The target is an ImmA/IrrE family metallo-endopeptidase from Arthrobacter.

Target sequence: MLLPGALNGLYDKQTHTIYIDPRLDPPTTRATLVHELVHAERGDTACCDAWFHAKQELTVERAAAMRLISTDDLIAGVRETCDDRHLAAWLEVDLDMLNTRIGILTAAERRVIEEEVDRLGRTA

Starting antibody Fv, with heavy (HC) and light (LC) chains each numbered sequentially: VH: EVQLVESGGGLVQPGGSLRLSCAASGFTVDDYYMHWVRQAPGKGLEWVASIHLKRDSISYADSVKGRFTISADTSKNTAYLQMNSLRAEDTAVYYCARDLPYSNSILSRLGNPYIAYWGQGTLVTVSS VL: DIQMTQSPSSLSASVGDRVTITCRASQSISYRLAWYQQKPGKAPKLLIYSADTLQSGVPSRFSGSRSGTDFTLTISSLQPEDFATYYCQQSWDSPYTFGQGTKVEIK

Predicted complex (target, then binder):
């Protein structure tokens, strides 16, 4: 189903239906599907208030990032590459999802990942 | 060529205020960490504050929190240190500095700055 | 706060000597340590970053190493221009603290 405007996906609570733009590449499809699944799990409804809508979307994007990219996967990925595009491809996500995941690391998670990044290119 | 020129140092009484300026050339101040590092006469180096405008990152040494404010103005390509409630122990040469260049990658958000470029320093004396 | 304990506080050495300066971090800082050289009346100069990476333009007689939280700056053959004070700095966590400094005097 082709979606209106620039929408990648849509969740309709009344019909419990998720719509995904069929033109998306595989990483974007995966990210969009999980984003819409998070809306479905939360029971979100369409909102005309721009502030509330923006807050709801941010919450959903953060939850999707956590589901798509585990801390262990991120640690494994940074052992393999320091290039953002290679890392996103390795994790099977788009760059926006990777950026969201990095932005929500806890202090403890960040420390572990920073040590792995620092070791990259050094022999054991 | 990277250049950093500090100004605004001088003599001030305890409890007074000064604003230090760091005019930058050869790069844009919002693309890098900018730092202030001070050195009291005959003493070692002390990191004071850092800012990265594009990363929305500001940090301070405990000794200056609440009294000093680091800022930067991209239109003037200048970093600033506003120093309020000055004390005798703030007497030092203040250096402006910039970090090493690094990638504009998402992973660079996990990097911390290494100071590579230093200005000449400006003396601040806090005395009655 | 991360304390950086530098030793010795000062040393005297002859031209040609191997000189070693140590910096200990009070906690793990990964490889995020830099070494600076400062001559009297001058701003500091970056020598080494990431514990062991030599900055451009720095002579190869300077080297750095890490063993856990112990970091070492080595000058393999001291030259007259190496008379200076040396500082380590951690860049792991704010506040980005310096060591107390090591003054190297040439006999």
């Amino acid at each position: 189903m082709l979606l209106p405007g620039a929408l990648n996906g849509l969740y309709d609570k009344q019909t419990h239906t998720i719509y995904i733009d069929p033109r998306l590449d595989p990483p974007t499809t995966r990210a969009t599907l999980v984003h819409e699944l998070v809306h479905a799990e939360r029971g979100d409804t369409a909102c005309c208030d721009a502030w509330f809508h923006a807050k709801q979307e941010l919450t959903v994007e953060r939850a999707a990032a956590m589901r798509l990219i585990s801390t262990d996967d991120l640690i494994a990925g940074v052992r393999e590459t320091c290039d953002d595009r290679h890392l996103a491809a390795w994790l099977e996500v788009d760059l926006d999802m990777l950026n969201t995941r990095i932005g929500i690391l806890t202090a403890a998670e960040r420390r572990v990942i920073e040590e792995e990044v620092d070791r990259l290119g050094r022999t054991a | 060529e990277v250049q950093l020129v500090e100004s605004g140092g001088g003599l001030v009484q305890p409890g007074g205020s000064l604003r230090l300026s760091c005019a930058a050339s050869g790069f844009t101040v919002d693309d890098y960490y900018m730092h202030w590092v001070r050195q009291a006469p005959g003493k070692g180096l002390e990191w004071v504050a850092s800012i990265h405008l594009k990363r929305d990152s500001i940090s301070y040494a405990d000794s200056v929190k609440g009294r000093f404010t680091i800022s930067a103005d991209t239109s003037k390509n200048t970093a600033y240190l506003q120093m309020n409630s000055l004390r005798a122990e703030d007497t030092a040469v203040y250096y402006c500095a910039r970090d090493l260049p690094y990638s504009n990658s998402i992973l660079s958000r996990l990097g911390n700055p290494y100071i590579a470029y230093w200005g000449q320093g400006t003396l601040v004396t806090v005395s009655s | 706060d991360i304390q950086m304990t530098q030793s010795p506080s000062s040393l005297s050495a002859s031209v040609g000597d191997r000189v070693t300066i140590t910096c200990r971090a009070s906690q793990s800082i990964s490889y995020r340590l830099a070494w600076y050289q400062q001559k009297p009346g001058k701003a500091p100069k970056l020598l080494i970053y990431s514990a062991d990476t030599l900055q451009s333009g720095v002579p190869s007689r300077f080297s750095g190493s890490r063993s856990g939280t112990d970091f070492t700056l080595t000058i393999s053959s001291l030259q007259p221009e190496d008379f200076a004070t040396y500082y380590c700095q951690q860049s792991w966590d704010s506040p980005y603290t310096f060591g107390q400094g090591t003054k190297v005097e040439i006999k």

All structures and binding outcomes described here are computed, not measured.

## Mutant 1

With lysine in place of HC Leu107, glutamine in place of LC Ser50 and glutamate in place of LC Trp92, predicted binding is reduced. In the incumbent, the best design so far, Leu107 (CDR-H3) rests against target Cys82 and Leu87, Ser50 (CDR-L2) hydrogen-bonds to target Arg122, and Trp92 (CDR-L3) lies against target Arg111 and Glu114. Charging two nonpolar contacts may be costly, but the mutant yields no reliable complex to inspect.

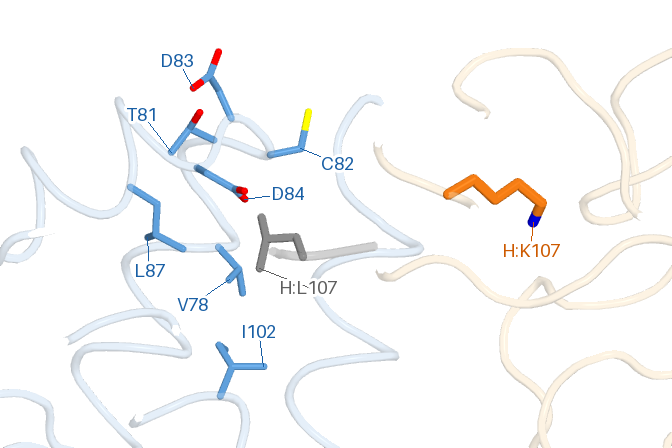
Lysine (orange) in place of HC Leu107 (gray), overlaid on the incumbent's pose near target Cys82 and Leu87 (blue). Dashes in these pictures mark polar contacts in a single prediction; the text follows the consensus of the predictions, so the two can differ.

## Mutant 2

Proline in place of HC Leu100 leaves predicted binding essentially unchanged. This CDR-H3 leucine makes no lasting target contact, which may explain the tolerance, although the mutant's placement is uncertain.

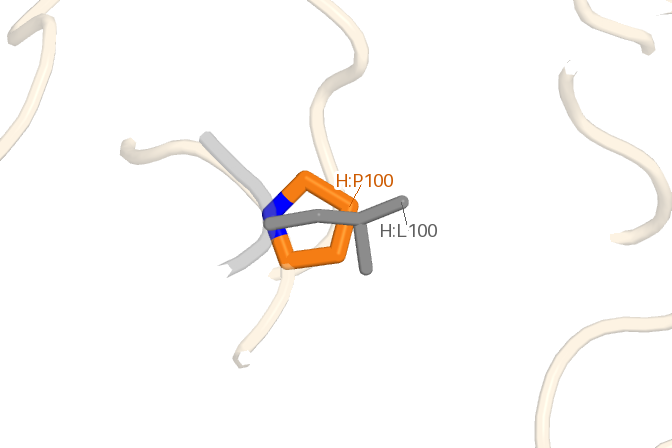
Proline in place of HC Leu100, overlaid, with no target residue nearby.

## Mutant 3

Tryptophan in place of HC Ile106, tyrosine in place of HC Leu110 and glutamate in place of LC Trp92 give a poorer predicted binder. Within CDR-H3, Ile106 nestles among target Asp84, Leu95, Leu98, Asn99 and Ile102, while Leu110 meets target Ile102 and Glu114. No dependable pose emerges, and any of the three could be responsible.

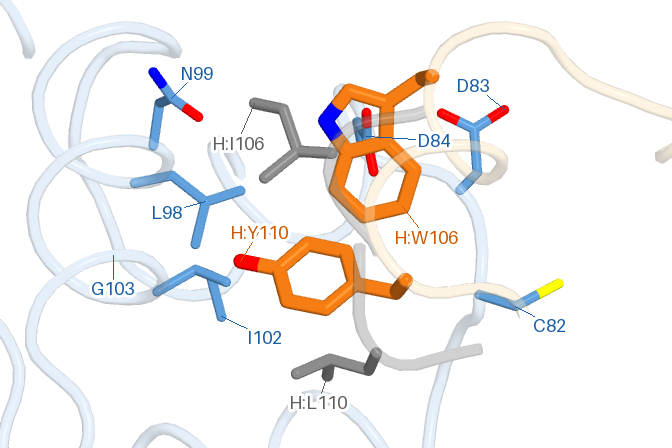
HC Trp106 and Tyr110, overlaid near target Asp84, Leu98 and Ile102.

## Mutant 4

Given arginine in place of HC Ile106, lysine in place of HC Arg109 and histidine in place of LC Tyr31, predicted affinity falls. Arg109 (CDR-H3) originally hydrogen-bonds to target Asn99, and Tyr31 (CDR-L1) leans on target Arg122. The new pose is unresolved, but lysine offers fewer hydrogen-bond donors, and arginine brings charge to largely nonpolar surroundings.

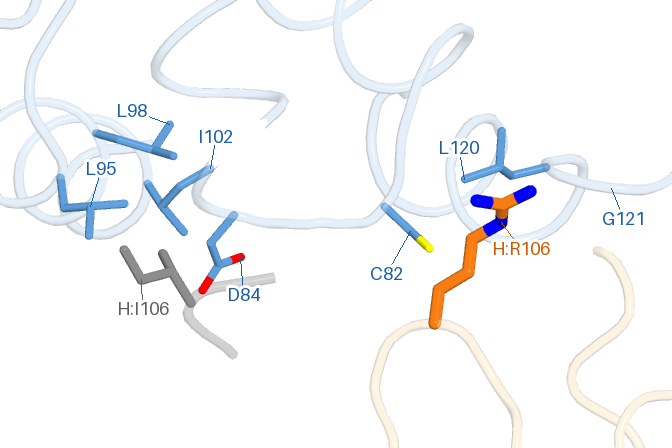
Arginine in place of HC Ile106, overlaid near target Asp84, Leu95 and Leu98.

## Mutant 5

With proline in place of HC Leu100, tryptophan in place of HC Tyr102 and phenylalanine in place of HC Leu110, predicted binding is improved. Phe110 keeps leucine's contacts with target Ile102 and Glu114 and adds Leu105, Arg110, Ile113 and Val117. The other two CDR-H3 positions lack stable contacts before and after, so better coverage of this hydrophobic patch is the likeliest, though unisolated, cause. All three enter the incumbent.

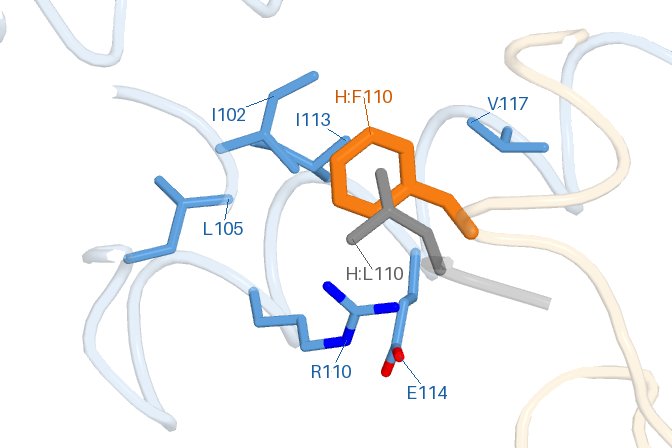
Phenylalanine in place of HC Leu110, among target Ile102, Leu105, Ile113 and Val117.

## Mutant 6

Aspartate in place of LC Tyr31 is computed to be strongly unfavorable, and no trustworthy pose remains. It removes the ring lying against target Arg122 and may put negative charge too near target Asp118.

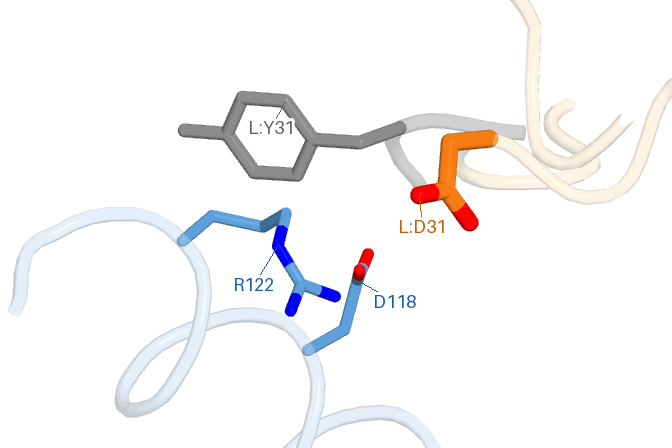
Aspartate in place of LC Tyr31, with target Asp118 and Arg122.

## Mutant 7

Combining leucine in place of HC Ile106, tryptophan in place of LC Tyr31 and aspartate in place of LC Ala51 makes predicted affinity fall sharply. In the incumbent, Ile106 contacts target Asp84, Tyr31 meets target Arg122, and Ala51 (CDR-L2) only grazes that arginine. Without a reliable mutant structure, these contacts do not explain the loss.

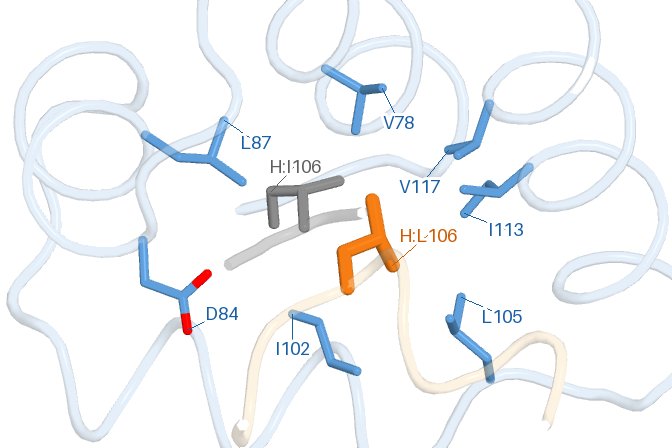
Leucine in place of HC Ile106, overlaid near target Val78, Asp84 and Leu87.

## Mutant 8

With aspartate in place of LC Ser30, the antibody is predicted to bind more weakly. This CDR-L1 serine hydrogen-bonds to target Asp118, which a carboxylate would probably repel. The binder adopts a different pose, with Asp30 hydrogen-bonding to target Thr81 and the Cys82 backbone.

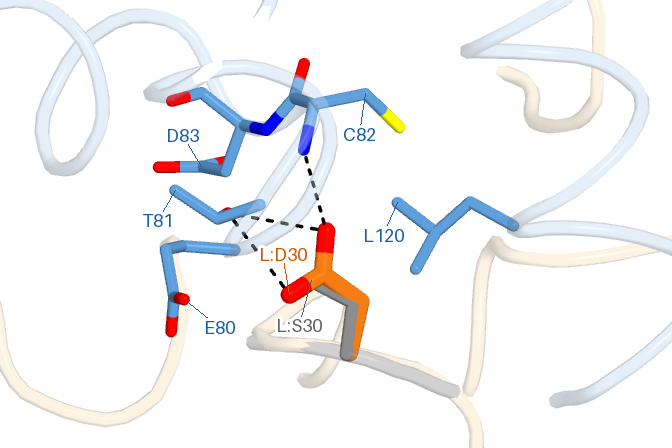
Aspartate in place of LC Ser30 near target Thr81 and Cys82, with the incumbent overlaid on the new pose.

## Mutant 9

Asparagine in place of HC Ser105, glutamate in place of HC Phe110 and leucine in place of LC Arg32 greatly reduce predicted binding. Ser105 (CDR-H3) only brushes target Cys82 and Asp84, but Phe110 covers the hydrophobic patch and Arg32 (CDR-L1) forms a salt bridge with target Asp118. Losing either could explain why the mutant cannot be placed reliably.

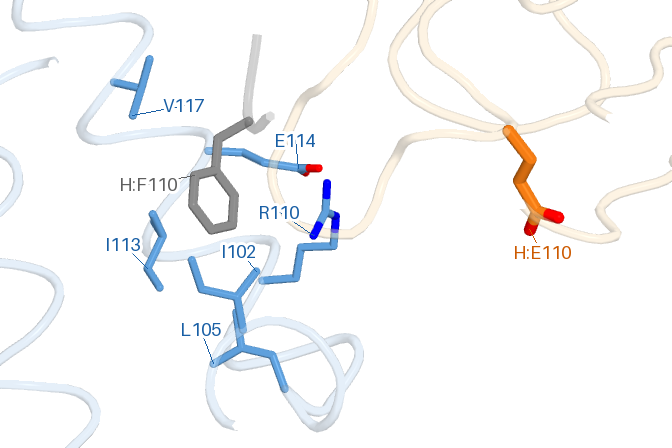
Glutamate in place of HC Phe110, overlaid near target Ile102, Ile113 and Glu114.

## Mutant 10

Isoleucine in place of HC Arg109, phenylalanine in place of LC Tyr31 and tyrosine in place of LC Asp52 produce a much poorer predicted binder, with no settled pose. The new side chains cannot reproduce Arg109's hydrogen bond to target Asn99 or the salt bridge from Asp52 (CDR-L2) to target Arg122. These seem likelier causes than the hydroxyl lost at 31.

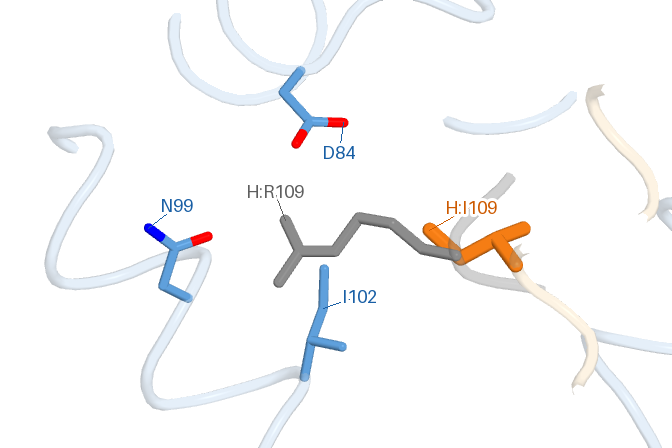
Isoleucine in place of HC Arg109, overlaid near target Asp84, Asn99 and Ile102.

## Mutant 11

With glycine in place of HC Leu107, glutamine in place of HC Ser108 and tryptophan in place of LC Tyr31, predicted affinity rises substantially. Trp31 spans target Asp118 as well as Arg122. Gly107 gives up leucine's contact with target Cys82, and position 108 still has no persistent partner. However, HC Asn104 now meets Cys82 and HC Ser105 hydrogen-bonds to target Asp84, suggesting that glycine lets CDR-H3 settle differently. LC Ser50 loses its bond to Arg122. The three substitutions are carried forward, their separate contributions unknown.

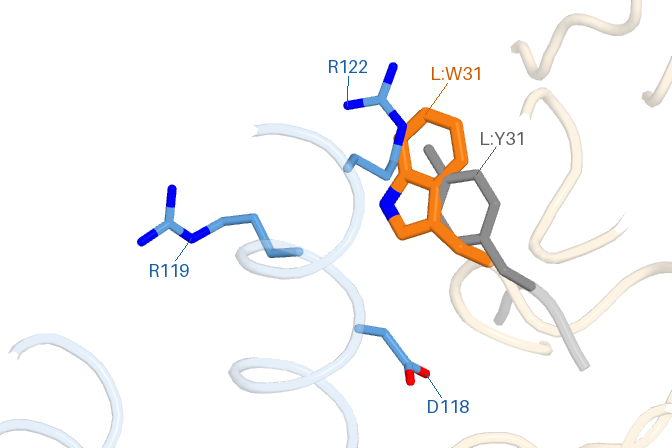
Tryptophan in place of LC Tyr31, beside target Asp118 and Arg122.

## Mutant 12

Phenylalanine in place of HC Ile106 is computed to be highly unfavorable. The isoleucine now fits against target Val78, Cys82, Asp83 and Asp84, with a main-chain hydrogen bond to Cys82. The mutant has no credible pose, perhaps because this site demands isoleucine's particular branched shape.

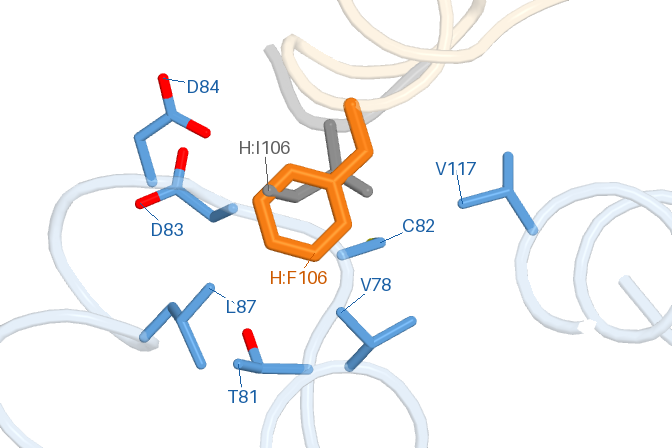
Phenylalanine in place of HC Ile106, near target Val78, Cys82 and Asp84.

## Mutant 13

Carrying leucine in place of both HC Arg109 and HC Phe110, and histidine in place of LC Ser30, this mutant is predicted to bind far more weakly. Its pose is uncertain. Plausible costs include Arg109's bonds to target Asn99 and Asp84 (now a salt bridge), Phe110's broad packing, and Ser30's bond to target Asp118.

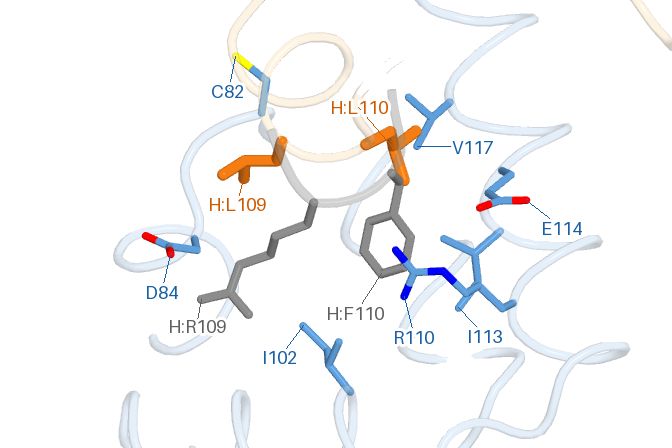
HC Leu109 and Leu110, overlaid near target Asp84, Ile102 and Ile113.

## Mutant 14

Proline in place of HC Asn104, with asparagine in place of both HC Ser105 and HC Phe110, markedly reduces predicted binding. No convincing complex results. The first two may disturb CDR-H3's hold on target Cys82 and Asp84, while a small amide seems ill suited to the hydrophobic patch.

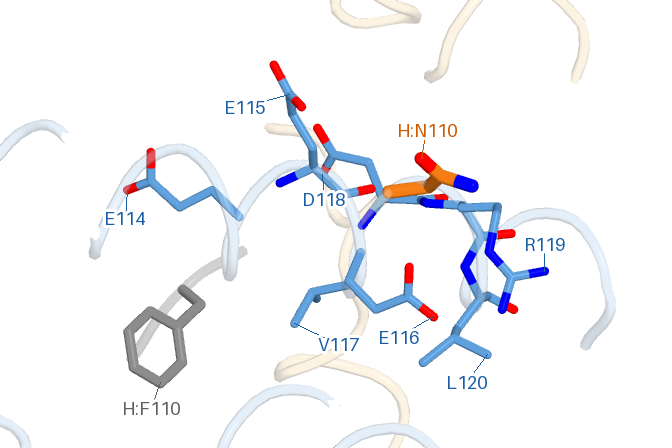
Asparagine in place of HC Phe110, overlaid near target Glu114, Val117 and Asp118.

## Mutant 15

Phenylalanine in place of HC Arg55 gives a better predicted binder and becomes the incumbent. This CDR-H2 arginine sits near target Arg110, whereas phenylalanine makes no consistent contact, so the gain probably reflects relieved charge repulsion. LC Ser50 regains its bond to target Arg122, while LC Ser30's hydrogen bond and LC Arg32's packing with target Asp118 disappear.

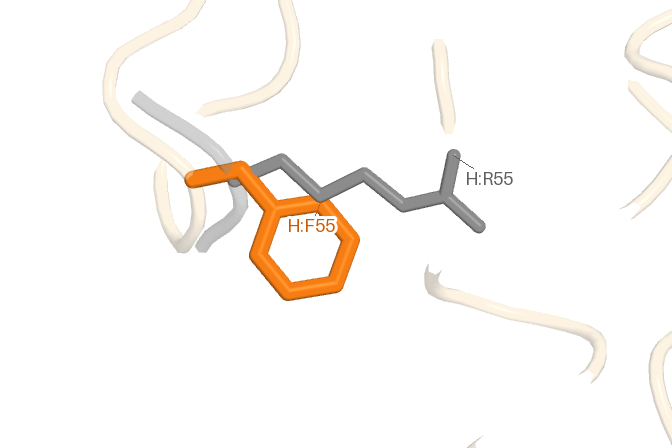
Phenylalanine in place of HC Arg55, with the previous binder overlaid on the new pose and no target residue nearby.

## What the predictions favor

Mutant 15 is the best design overall, with a confidently modelled interface and much higher predicted affinity than the start. It carries HC Phe55, Pro100, Trp102, Gly107, Gln108 and Phe110, and LC Trp31.

Final sequence: VH: EVQLVESGGGLVQPGGSLRLSCAASGFTVDDYYMHWVRQAPGKGLEWVASIHLKFDSISYADSVKGRFTISADTSKNTAYLQMNSLRAEDTAVYYCARDPPWSNSIGQRFGNPYIAYWGQGTLVTVSS VL: DIQMTQSPSSLSASVGDRVTITCRASQSISWRLAWYQQKPGKAPKLLIYSADTLQSGVPSRFSGSRSGTDFTLTISSLQPEDFATYYCQQSWDSPYTFGQGTKVEIK

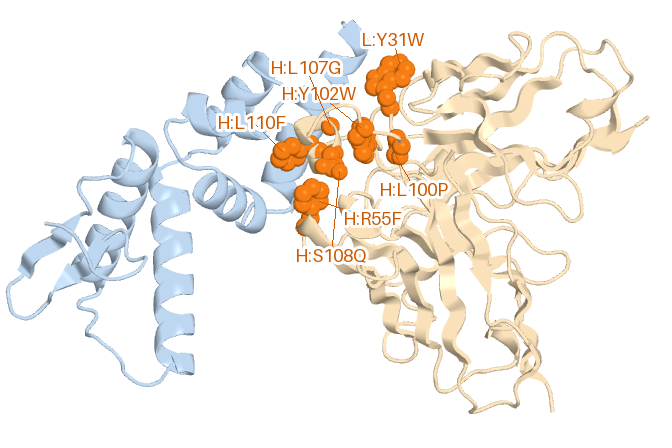
The final complex, with the target pale blue, the binder pale orange and substituted side chains as orange spheres.

In CDR-H3, the predictions favor phenylalanine at 110 on the target's Ile102, Leu105, Ile113 and Val117 patch, isoleucine at 106 against target Val78 and Cys82, and Ser105 and Arg109 bonding to target Asp84, possibly aided by glycine at 107. On the LC, they favor aromatic rings at 31 and 92 against target Arg122 and Arg111, respectively, and complementary charges: Arg32 for target Asp118, Asp52 for Arg122 and Asp93 for Arg111.

They argue against acidic residues at LC 30 or 31, positive charge at HC 55 and phenylalanine at HC 106. On evidence from combined substitutions only, they also disfavor polar residues at HC 110 and removal of the salt bridges.